# Mutational analysis of a minibinder against RfaB

RfaB is a glycosyltransferase of lipopolysaccharide core synthesis in Enterobacteriaceae. The binding site is a largely hydrophobic surface formed by helices, strands and adjoining loops.

Target sequence, possibly a single domain: MRILMIIDGLPGGGAEKTVLTLSRGLIEMGHQVSLFSLRKVCDYAIPEGIDYQVVQDTCKKPWRKLTEIPRRAQLLDQAIERAERSGKFDVVFSHLHKTDRIVAHCRALERDKVWFCVHGMFLVFLSSPSQRTFALV

Starting binder, 74 residues: SEEIRAARAFYDNFERALDSGDPSAFGDEDSIRPLAVVFAAIMYAELNGLDVSEDEAINILRRADRVVERRRAQ

Folding the sequences together gives this model.
Amino acid sequence: MRILMIIDGLPGGGAEKTVLTLSRGLIEMGHQVSLFSLRKVCDYAIPEGIDYQVVQDTCKKPWRKLTEIPRRAQLLDQAIERAERSGKFDVVFSHLHKTDRIVAHCRALERDKVWFCVHGMFLVFLSSPSQRTFALV
Amino acid sequence: SEEIRAARAFYDNFERALDSGDPSAFGDEDSIRPLAVVFAAIMYAELNGLDVSEDEAINILRRADRVVERRRAQ
Repeated sequence: MRILMIIDGLPGGGAEKTVLTLSRGLIEMGHQVSLFSLRKVCDYAIPEGIDYQVVQDTCKKPWRKLTEIPRRAQLLDQAIERAERSGKFDVVFSHLHKTDRIVAHCRALERDKVWFCVHGMFLVFLSSPSQRTFALV
Repeated sequence: SEEIRAARAFYDNFERALDSGDPSAFGDEDSIRPLAVVFAAIMYAELNGLDVSEDEAINILRRADRVVERRRAQ
């Protein structure tokens, strides 16, 4: 499969390390893994074979925080469209709360291919309400 | 420590679901759901302080991937 991982950044946190470990595992299984980080911060060595890129916000205006979510979603949409010229992603994993907020505003992604990996809350956003058993997790 | 115990129980439940070999253990869903659920389980365990080794994480991920590949081959 062609798999997209999206995360806000890669500071030296446990969740960020877990995403990298799982991405490495998927590559070893024969999948193609792209990793889009929304910030330049990276305290880890990126495993070999990951298609790593940074989709950085360059807005310097005083009101940048007021429009951050839709602006970052638009930048992410452009990066996804460019990457999908060579083939569609089969599945997209969004990691951590801020990433999830940004990805929820994306228009380049089919909703049923996106999985939100929620934090502190026992919920996985699923494409079907009949899967509430996993949503309580 | 209640959070750690709950996280271990949650993680162990997904491991048992994978061991059953029953695809319906993850519901009537698209082919990628077992992979998404295992990602959520590992992330939930990590955020609640359960120390999951890299080998454990990759092993359960590999088992979920086999379920996904069987569903896609249908």

All structures and binding effects reported here are computed, not measured. Each variant is compared with the parent, the best design up to that point. Mutated residues belong to the binder, and their contact partners to the target.

## A40G

A40, in helix 2, packs against target V124. Predicted affinity is higher with A40G, which becomes the parent. Glycine only grazes L123. Removing the methyl group may let the helix settle more comfortably against the target.

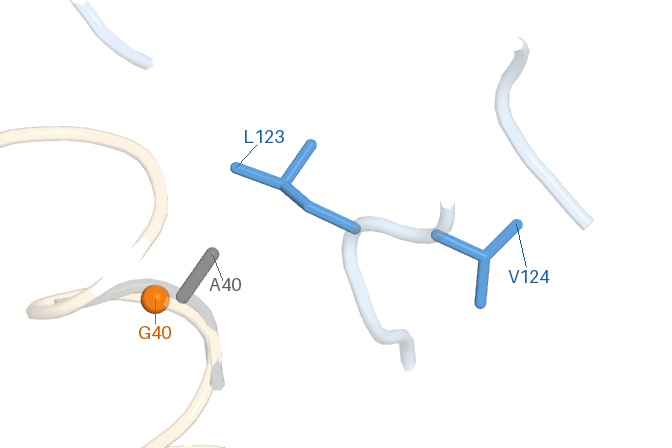
A40G near L123 and V124, with the old side chain gray, the new one orange and target residues blue. These views use one predicted model apiece and draw its polar contacts as dashes; the text follows the consensus of the predictions, so the two can differ.

## R33E

R33, in helix 2, rests on target W115. The model says R33E greatly weakens the interface. Glutamate still reaches W115, but the binder shifts, losing the M43 contact with V19, the E54 hydrogen bond to T21 and D65 packing on H31. Arginine's length or positive charge may help set the pose.

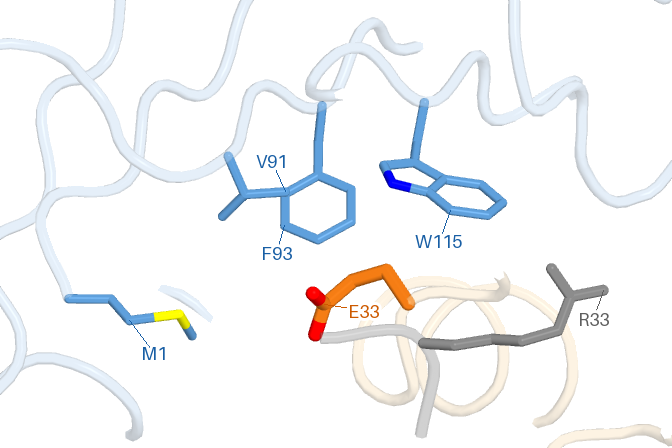
R33E with M1, V91, F93 and W115.

## I42R

I42, in helix 2, packs against target L22. With I42R, the modelled binder appears to bind far less tightly. No reliable pose emerges, plausibly because a long, charged side chain suits this hydrophobic contact poorly.

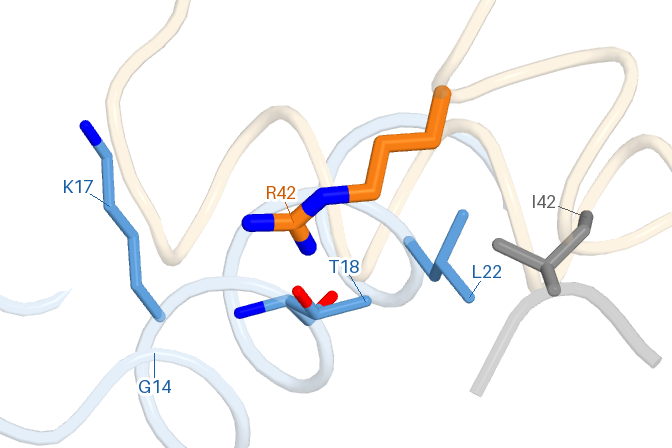
I42R overlaid on the parent's pose, with K17, T18 and L22.

## D22E, L35M and R72N

Loop residue D22 has no stable target contact, L35 in helix 2 meets L26, and R72 in helix 3 meets M1. This variant is expected to bind much less tightly. Its placement is uncertain. Two contacting residues change at once, so neither can be singled out.

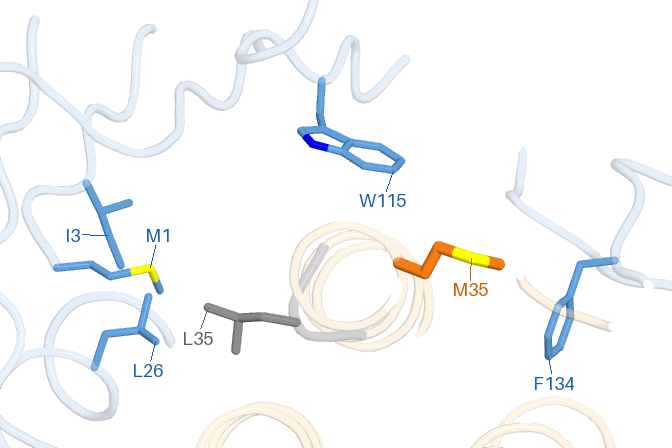
L35M overlaid on the parent's pose, with I3, L26 and W115.

## F39Y

F39, in helix 2, sits among target M5, L22, F93 and H95. Predicted binding goes up with F39Y, which is carried forward. Tyrosine keeps all four contacts, adds C117 and hydrogen-bonds to H95. Binder V37 also gains W115, and M43 gains H95 and C117. The hydroxyl probably supplies a polar partner for histidine while the ring preserves the packing.

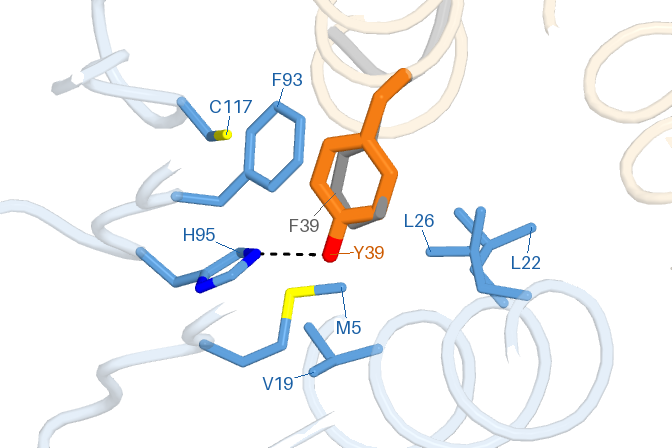
F39Y with M5, L22, F93, H95 and C117.

## I32V, L35M and L61Y

I32 and L35, in helix 2, cover target M1, V91 and L26, while L61 in helix 3 lies against L22, L26 and M29. Predicted affinity is severely compromised, and the variant finds no dependable pose. Reshaping three hydrophobic contacts may spoil the fit. L35M has now appeared in two such variants, but never alone.

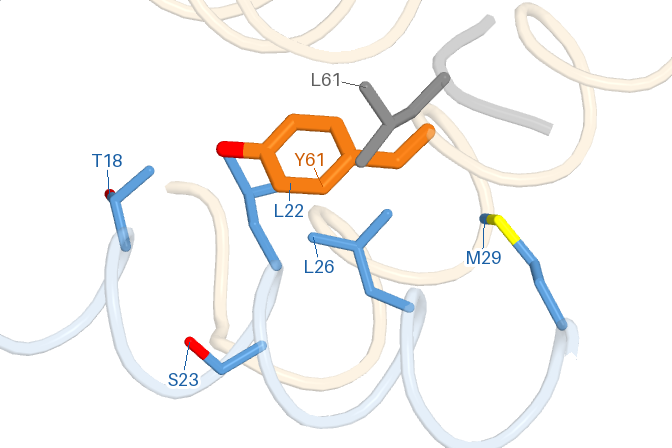
L61Y overlaid on the parent's pose, with L22, L26 and M29.

## V37R

V37, in helix 2, touches target W115. Computed affinity is lower with V37R. Arginine keeps that contact and binder I58 gains L22, so the contacts do not explain the decline.

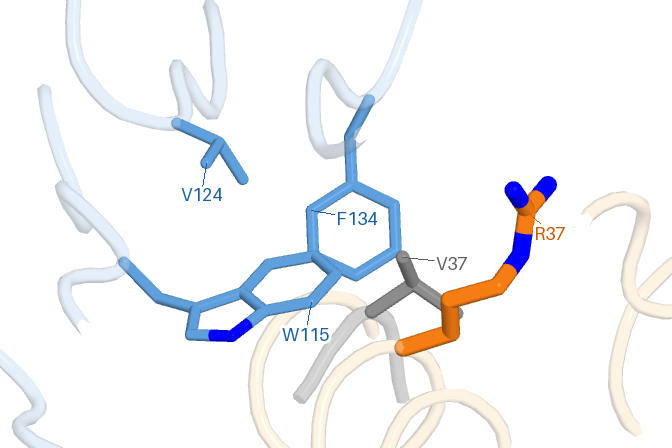
V37R with W115, V124 and F134.

## F26L, Y39H and D65N

Binder F26, in a loop, has no persistent contact. Y39 occupies the pocket around H95, and D65 in helix 3 packs on M29 and H31, hydrogen-bonding to the latter. The model says these mutations weaken the interface.

L26 of the binder remains unengaged. H39 keeps the bond to H95 but trades C117 for F122, and N65 keeps its bond but loses packing on H31. The V37 contact with W115 and the E46 bond to T18 disappear. The smaller ring may fill the pocket less well, although its effect is not isolated.

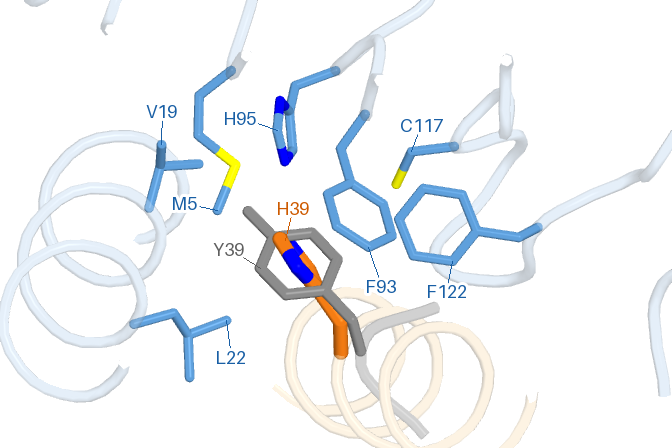
Y39H with M5, L22, F93, H95 and F122.

## Y39W

Y39 contacts target M5, L22, F93, H95 and C117. With Y39W, modelled binding appears far weaker. Tryptophan retains the H95 hydrogen bond and reaches V19 and L26, but loses C117. The pose shifts and V37 leaves W115. The double ring is probably too bulky, and the hydrogen bond alone seems insufficient.

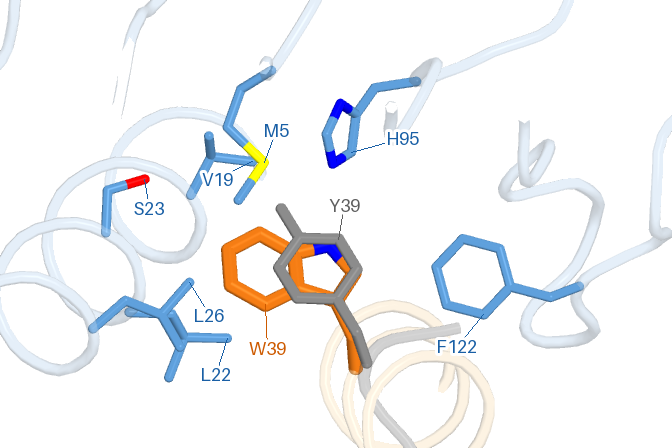
Y39W with M5, V19, L22, L26 and H95.

## R33Y, E46M and I58Q

R33 rests on target W115. E46, in helix 2, packs on G14, A15 and T18 and hydrogen-bonds to T18, while I58 in helix 3 meets T21. This variant is expected to bind far less tightly.

Y33 keeps W115, M46 retains only packing on T18, and Q58 merely brushes T21 and its neighbors. L47 gains A15, but M43 loses it, and E54 loses its bond to T21. Looser packing along this target helix may contribute, though no single mutation can be blamed.

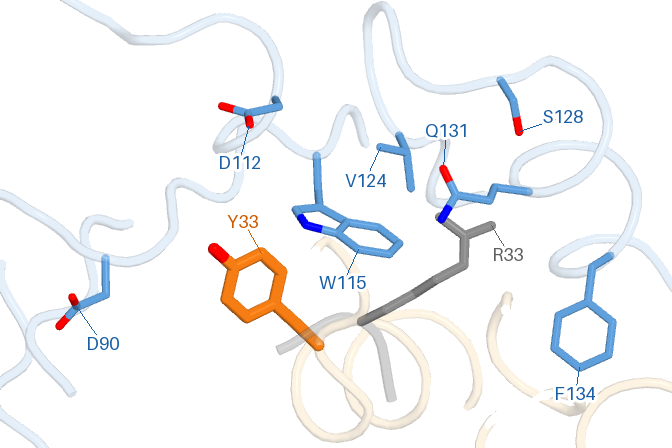
R33Y with D90, W115 and Q131.

## I4R, F10N and E46V

In helix 1, I4 has no stable contact and F10 only skims target F134. E46 lies against G14, A15 and T18. Predicted binding goes up, and all three mutations enter the parent.

Neither R4 nor N10 engages the target consistently, and V46 packs on T18 alone. The hydrogen bond to T18 thus seems dispensable, but the contacts do not explain the gain or assign it to one mutation.

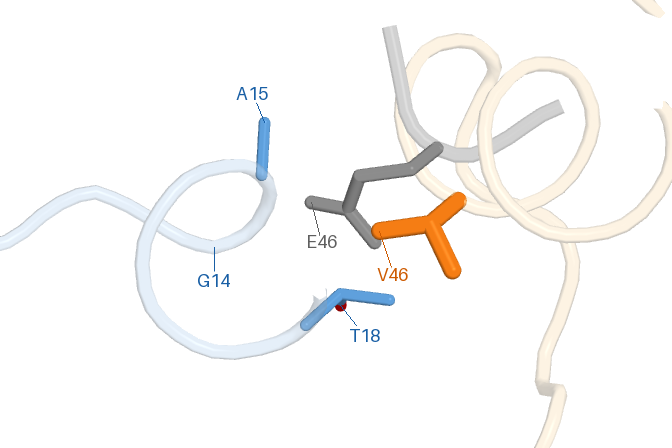
E46V with G14, A15 and T18.

## Y44S

Y44, in helix 2, lightly touches target M121. Predicted affinity is essentially unaltered by Y44S, and the parent is kept. Serine just grazes G120, suggesting that the ring contributes little.

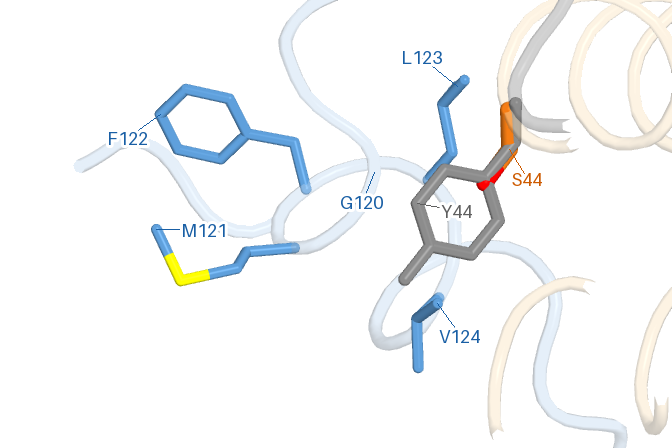
Y44S with G120, M121 and F122.

## D30S, I32V and R33E

Loop residue D30 has no lasting contact, I32 covers target M1 and V91, and R33 meets W115. Computed affinity is lower for this variant.

S30 stays unengaged, and the pose shifts so that V32 meets W115 and E33 meets M1. New interactions join L47 to H95, N48 to the V118 backbone and R62 to E28, but I58 loses T21 and R72 loses M1. The gains apparently fail to offset the displacement.

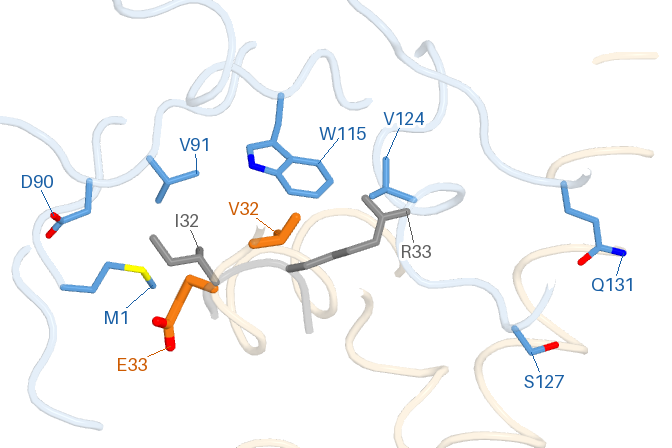
I32V and R33E with M1, V91 and W115.

## V37A, L47Q and A57G

In helix 2, V37 contacts target W115 and L47 contacts L96. A57, in helix 3, barely reaches L22. The model says the interface stays about as strong, and the parent is retained. A37 meets F134, Q47 brushes A15, L96 and V118, G57 still grazes L22, and I58 gains G25. These positions seem tolerant, although opposing effects could cancel.

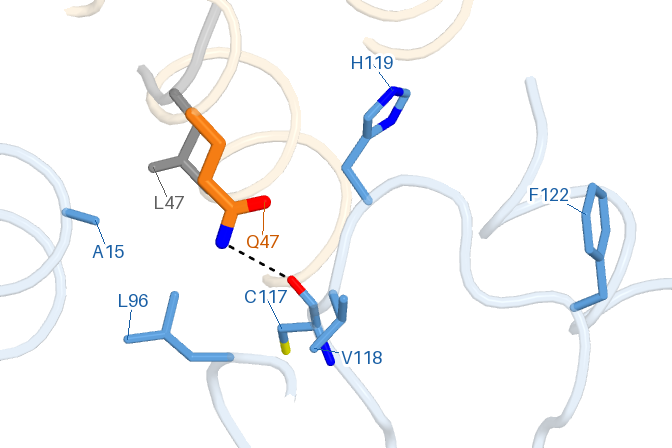
L47Q with A15, L96 and V118.

## R33E

R33 still rests on target W115 in the present parent. With R33E alone, modelled binding appears much weaker. Glutamate moves to M1 as the pose shifts. A36 gains V91, Y39 gains L26 and R62 forms a salt bridge with E28, but I32 and R72 lose M1 and V37 loses W115. Every variant carrying E33 shifts, supporting a positioning role for arginine.

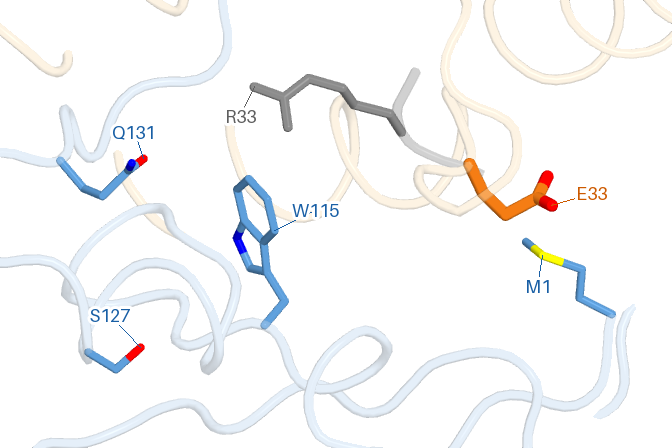
R33E with M1, W115 and Q131.

## S1N

S1, at the binder's N-terminus, has no stable target contact. With S1N, the binder is expected to bind about as tightly, and the parent stands. Asparagine is likewise unengaged, and a new contact between I58 and G25 brings no evident benefit.

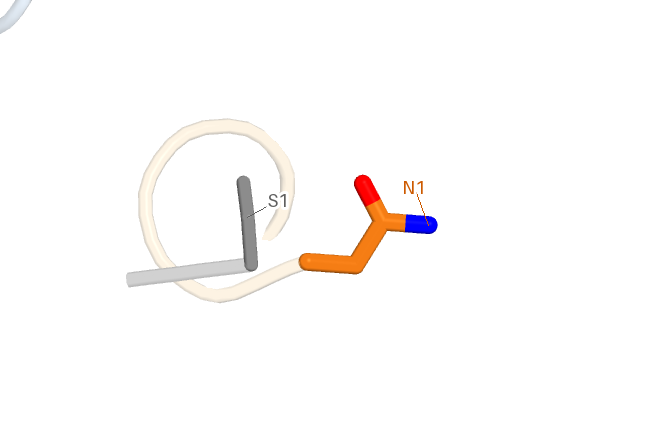
S1N, with no target residue close enough to be drawn.

## The resulting design

The best design carries I4R, F10N, F39Y, A40G and E46V. Its predicted binding is far better than that of the starting binder, and its interface is modelled with confidence.

Final sequence: SEERRAARANYDNFERALDSGDPSAFGDEDSIRPLAVVYGAIMYAVLNGLDVSEDEAINILRRADRVVERRRAQ

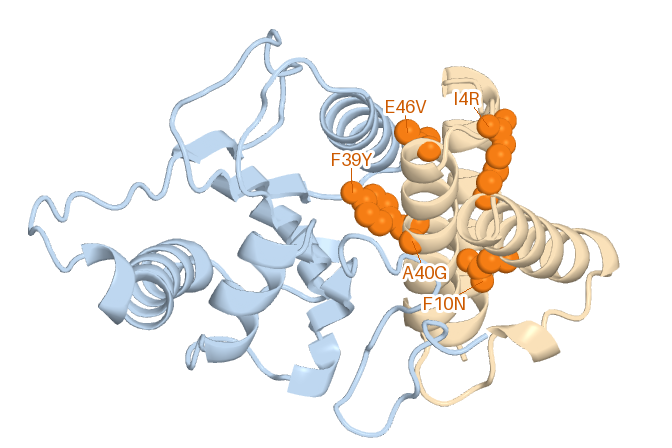
The final complex, with the target pale blue, the binder pale orange and side chains that differ from the start as orange spheres.

## What RfaB wants from a binder

The predictions favor an interface carried by helices 2 and 3. At binder position 39, tyrosine fits best, packing among target M5, L22, F93 and C117 while hydrogen-bonding to H95. Glycine is preferred to alanine at 40, and arginine to glutamate at 33, beside W115.

Aliphatic side chains at binder positions 32, 35, 42, 43, 58 and 61 cover the target's hydrophobic surface, though only 42 is tested alone. At the edges, E54 forms a salt bridge with K17 and a hydrogen bond with T21, and D65 bonds to H31. Valine is accommodated at 46, and positions 1 and 44 tolerate the small polar replacements tried.

The predictions disfavor glutamate at 33, arginine at 37 or 42, tryptophan at 39, and the combined changes tried among the hydrophobic anchors at 32, 35 and 61.